The target was large ribosomal subunit protein uL16.

Target sequence: MLMPKRVKYRKTQRGRMKGNSGRGTDVSFGSFGLKAIEPAWITSRQIEAARVAMTRFMKRDGKIWIRIFPDKPVTKKPAETRMGSGKGSPEFWVAVVKPGRIMFEADGVPKEVATEAFRLAAKKLPIKTRFIVRPDYED

Starting binder sequence: DIADMYRRYLKVARRHVALQRQYVADGDGASPARRRRQRRRIENTRIALRIMGDRLIEMIEEALQ

All structures and binding effects here were computed rather than measured, and may be mistaken.

The first candidate combined four binder substitutions: R to I at position 8, A to I at 48, M to V at 52 and E to D at 58. It ranked far worse in silico than the starting design, which remained the incumbent. Originally, R8 on helix 1 formed a salt bridge with target E116. On helix 2, A48 grazed target E112 and V113, M52 lay against target F57, and E58 paired with target K59. The model could not place the candidate reliably, and no single substitution could be blamed.

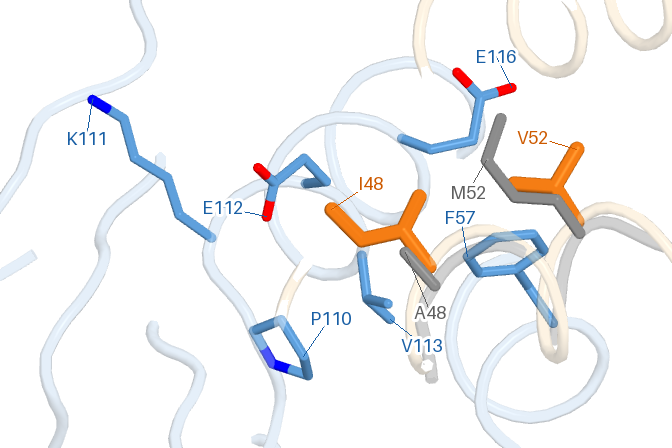
A to I at 48 and M to V at 52, overlaid on the earlier pose near target F57, E112 and V113, with old side chains gray, new ones orange and target residues blue. Throughout, dashed lines are the polar contacts of just the one model drawn; the discussion ignores those that don't recur across predictions.

Changing only E to L at position 58 was predicted to destabilize the complex severely. Leucine could not reproduce the salt bridge to target K59, and the pose became uncertain, suggesting that this basic part of the target needed an acidic partner.

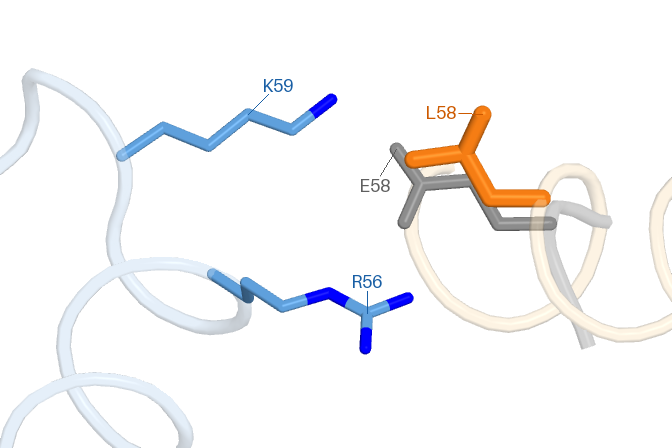
E to L at 58, with target R56 and K59.

The next candidate carried M to F at position 5, A to E at 48, R to L at 50 and E to L at 58. It was far less likely to bind, by the model. M5 had rested against target F57 and E116, and R50 had paired with target D61, but no dependable pose remained. The substitution at 58 had been damaging alone, so little could be learned about the others.

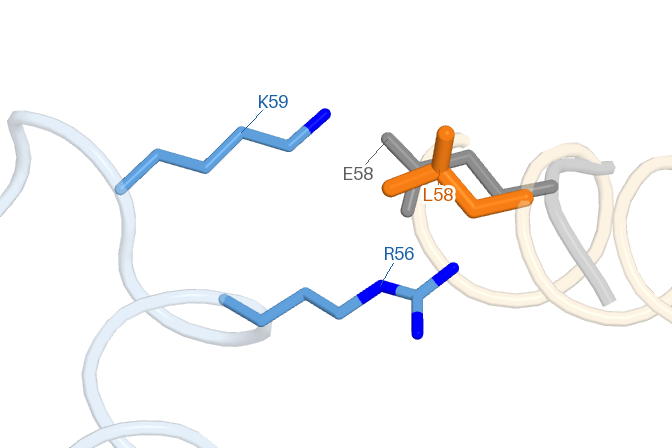
E to L at 58, overlaid on the earlier pose beside target R56 and K59.

Substituting I to G at position 51 was expected to reduce affinity sharply. From helix 2, I51 had nestled among target F57, D61 and V113. Glycine has no side chain to fill that space and tends to loosen helices, and either effect could explain why the binder no longer settled into a clear pose.

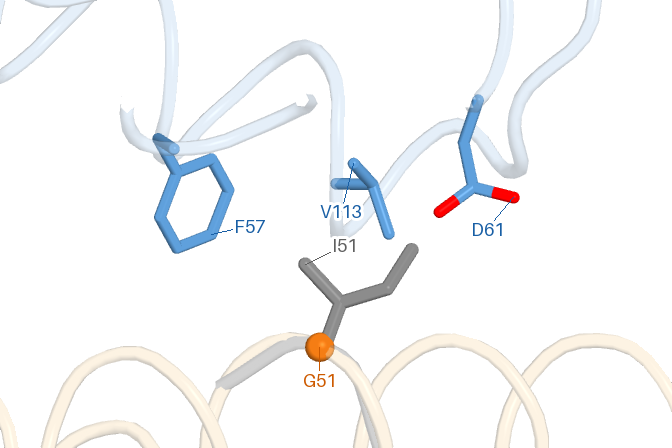
I to G at 51, overlaid on the earlier pose with target F57, D61 and V113.

With R to F at position 50, the predicted ranking hardly moved, and the incumbent stayed. The salt bridge to target D61 disappeared, and F50 found no lasting partner. Elsewhere, binder I51 and M52 left target F57, while binder R55 gained hydrogen bonds to the backbone of target F57 and M58. The bridge seemed dispensable, perhaps because these shifts compensated.

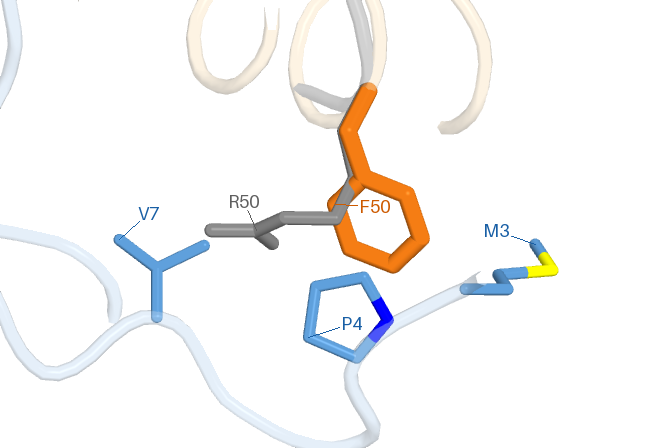
R to F at 50, with the old binder overlaid on the new pose and target M3, P4 and V7 drawn.

A candidate with R to Q at position 8 underperformed in silico. Arginine had paired with target E116 while lying against the like-charged target R119. Glutamine is shorter and neutral, and its pose was unresolved, so losing the attraction apparently outweighed any relief from repulsion.

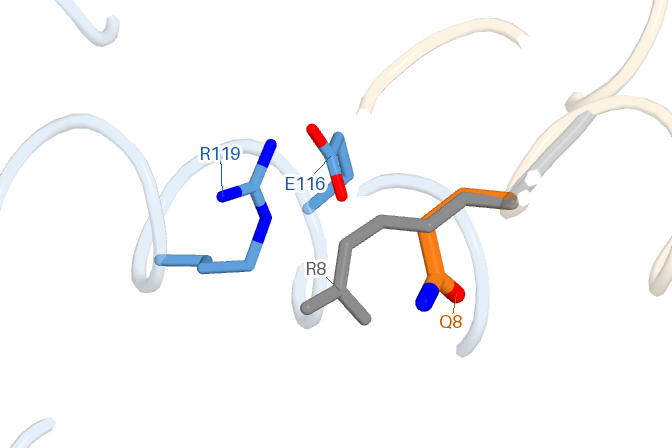
R to Q at 8, overlaid on the earlier pose with target E116 and R119.

Exchanging M to L at position 5 was predicted to stabilize the complex greatly, and this candidate became the incumbent. Leucine touched target F57 and E116, just as methionine had. Binder A48 now met target P110, and binder R55 hydrogen-bonded to the F57 backbone, trading proximity to target R56 for K59. However, I51 and M52 loosened their contact with F57. The contacts did not clearly explain so large a gain.

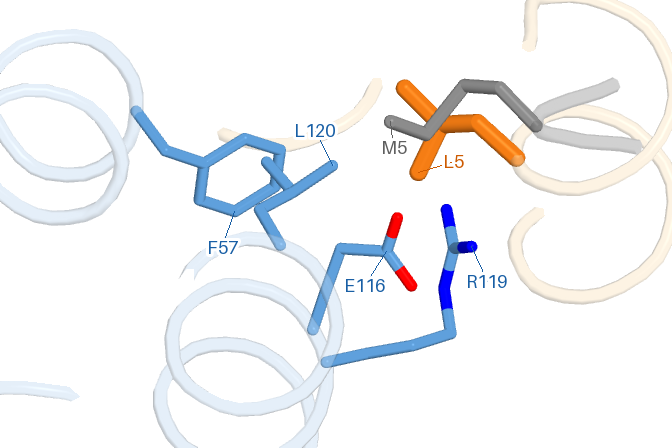
M to L at 5, with target F57, E116, R119 and L120.

On that background, M to F at position 52 left expected affinity about unchanged and was not kept. Methionine had only brushed target F57, whereas the ring reached F57, E112, V113 and E116. Binder I51 regained F57, but L5 lost it and R55 gave up its backbone hydrogen bond, so gains and losses may have cancelled.

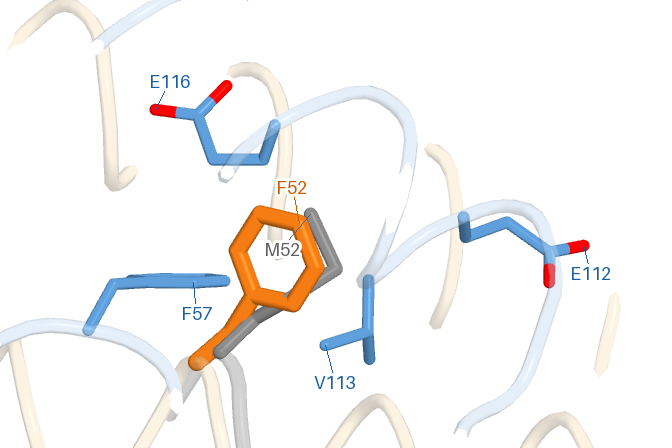
M to F at 52, with target F57, E112, V113 and E116.

Substituting R to F at position 41 ranked far worse in the model. In the incumbent, this helix 2 arginine lay against target D139 and hydrogen-bonded to its backbone. The phenylalanine side chain cannot donate that bond, and the binder adopted another pose, with F41 against target P90, E91, F92 and W93.

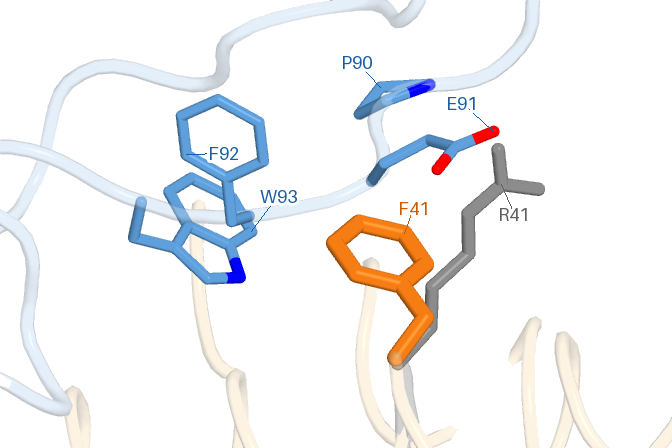
R to F at 41, with the old binder overlaid on the new pose by target P90, E91, F92 and W93.

The candidate with R to Y at position 41 underperformed badly in silico. Its pose also changed, with Y41 touching and hydrogen-bonding to target E91. Both aromatic results suggested that a flexible, positive side chain helped hold the binder at the target's acidic C-terminal end.

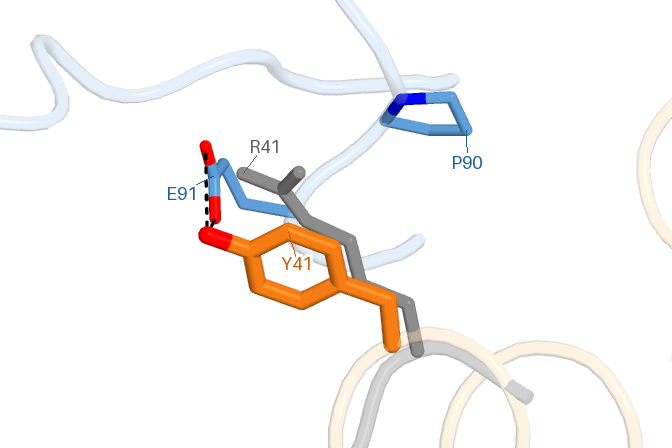
R to Y at 41, with the old binder overlaid on the new pose by target P90 and E91.

Another candidate combined K to A at position 11, V to R at 17, M to F at 52 and R to Y at 55. It was more likely to bind, by the model, and became the incumbent. Positions 11 and 17, on helix 1, made no persistent target contact before or after. F52 lay against target F57 and E116. R55 had hydrogen-bonded to the F57 backbone but sat near the like-charged target K59, whereas Y55 rested against target R56, F57 and L120. Binder E58 also gained a salt bridge to R56, while L5 lost F57. A neutral ring plausibly suited this basic, partly hydrophobic patch, though no substitution could be credited individually.

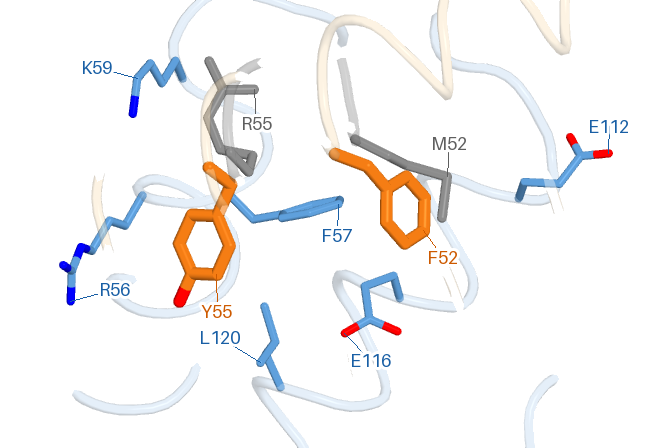
R to Y at 55 and M to F at 52, with target R56, F57, K59, E112, E116 and L120.

Changing Y to D at position 55 was then expected to reduce affinity greatly. The model lost track of the pose, even though aspartate might have complemented target R56 or K59. Reaching and covering target F57 and L120 probably mattered more here than opposite charge.

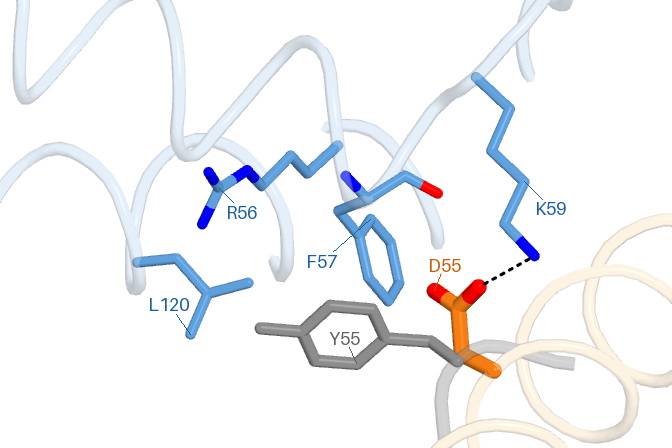
Y to D at 55, with target R56, F57, K59 and L120.

Next came F to L at position 52, predicted to destabilize the complex substantially. Leucine still touched target F57 and E116, but binder R8 lost some contact with E116, R41 lost a salt bridge to target D139, and Y55 left target R56. Since methionine and phenylalanine had ranked alike earlier, the cause may have been leucine's branched shape or a dependence on the newly introduced Y55.

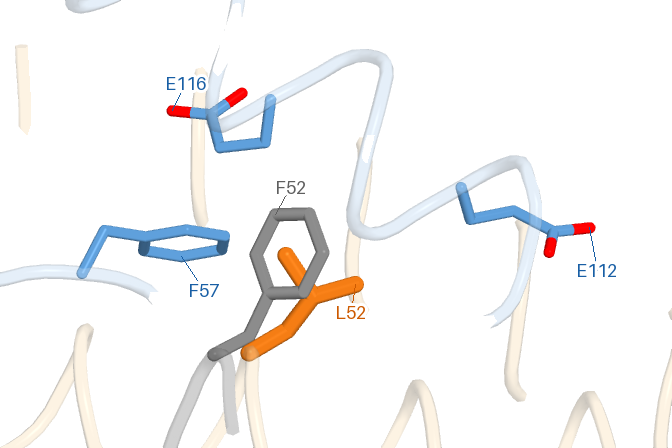
F to L at 52, with target F57, E112 and E116.

Substituting R to N at position 37, on helix 2, made no appreciable difference in silico and was not adopted. Neither residue engaged the target consistently. The same R8 contact and R41 salt bridge were lost here, so those losses alone probably did not explain the previous result.

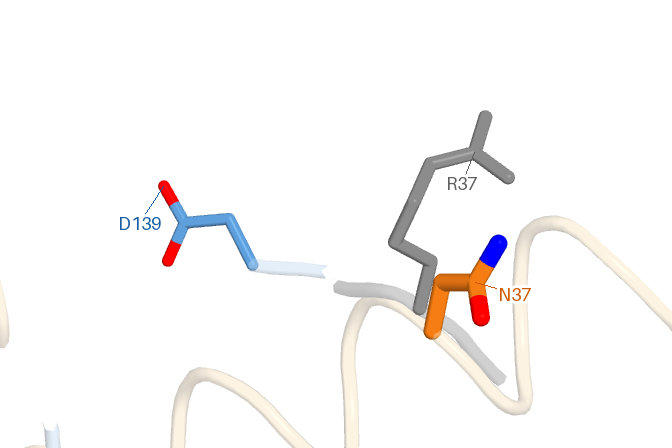
R to N at 37, with target D139.

A candidate with R to I at position 8, R to L at 40, F to K at 52 and E to L at 62 ranked far worse in the model. It removed the side chains that paired with target E116 (R8), hydrogen-bonded to the D139 backbone (R40) and paired with R56 (E62), and it put a charge where F52 had covered F57. No reliable pose emerged, and the individual effects could not be separated.

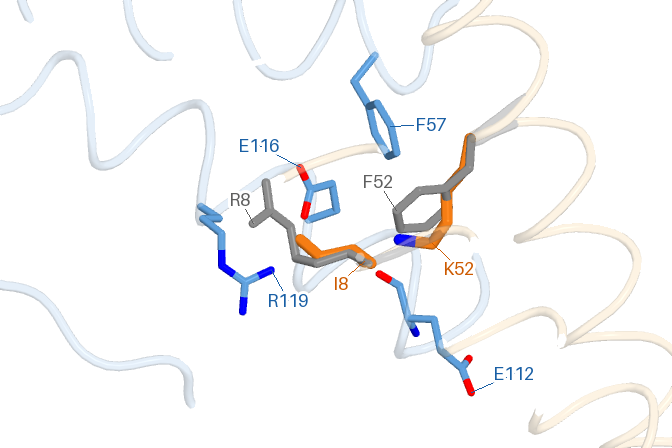
F to K at 52 and R to I at 8, overlaid on the earlier pose with target F57, E112, E116 and R119.

With L to Q at position 5, the candidate outperformed the incumbent in silico and replaced it. L5 had by then touched only target E116, and glutamine turned that nonpolar contact into a hydrogen bond, a plausible advantage beside a carboxylate. Binder D4 gained a salt bridge to target R119, R41 a hydrogen bond to the D139 backbone, and F52 a contact with target E112. R8 lost its bridge to E116, which Q5 may have made less necessary.

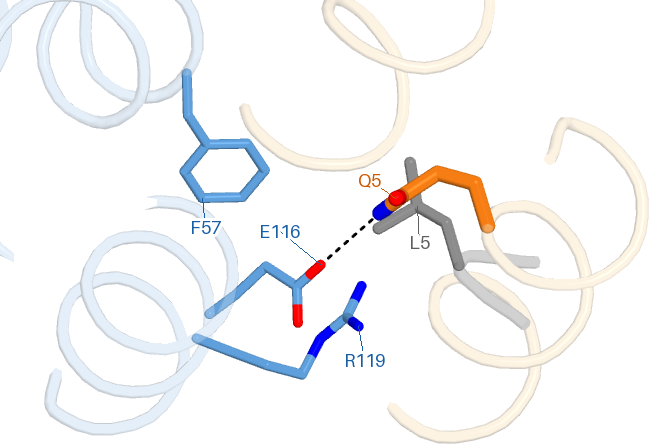
L to Q at 5, with target F57, E116 and R119.

This was the best design overall, carrying Q5, A11, R17, F52 and Y55. It had a confidently modelled interface and was expected to bind far better than the start.

Final binder sequence: DIADQYRRYLAVARRHRALQRQYVADGDGASPARRRRQRRRIENTRIALRIFGDYLIEMIEEALQ

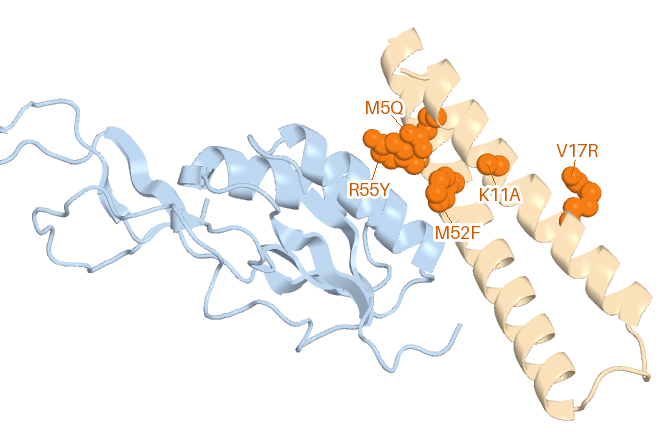
The final complex, with the target pale blue, the binder pale orange and side chains that differ from the start as orange spheres.

The predictions favored a hydrophobic center around target F57, built from binder I51, F52 and Y55 and extending to target V113 and L120. Binder N44 and I47 lay against target P110, though neither was varied.

Around that center, they favored complementary polar groups: acidic E58 and E62 facing target K59 and R56, arginines at 40 and 41 by target D139, and R15 paired with target E112. Once F52 and Y55 were present, Q5 suited target E116, with D4 and R8 meeting target R119. Of these, only positions 5, 8, 41 and 58 were tested singly. Positions 37 and 50 each tolerated a substitution.

The predictions disfavored glycine at 51, leucine at 52 or 58, aspartate at 55, glutamine at 8, and aromatic residues at 41, which sent the modelled binder into a different pose.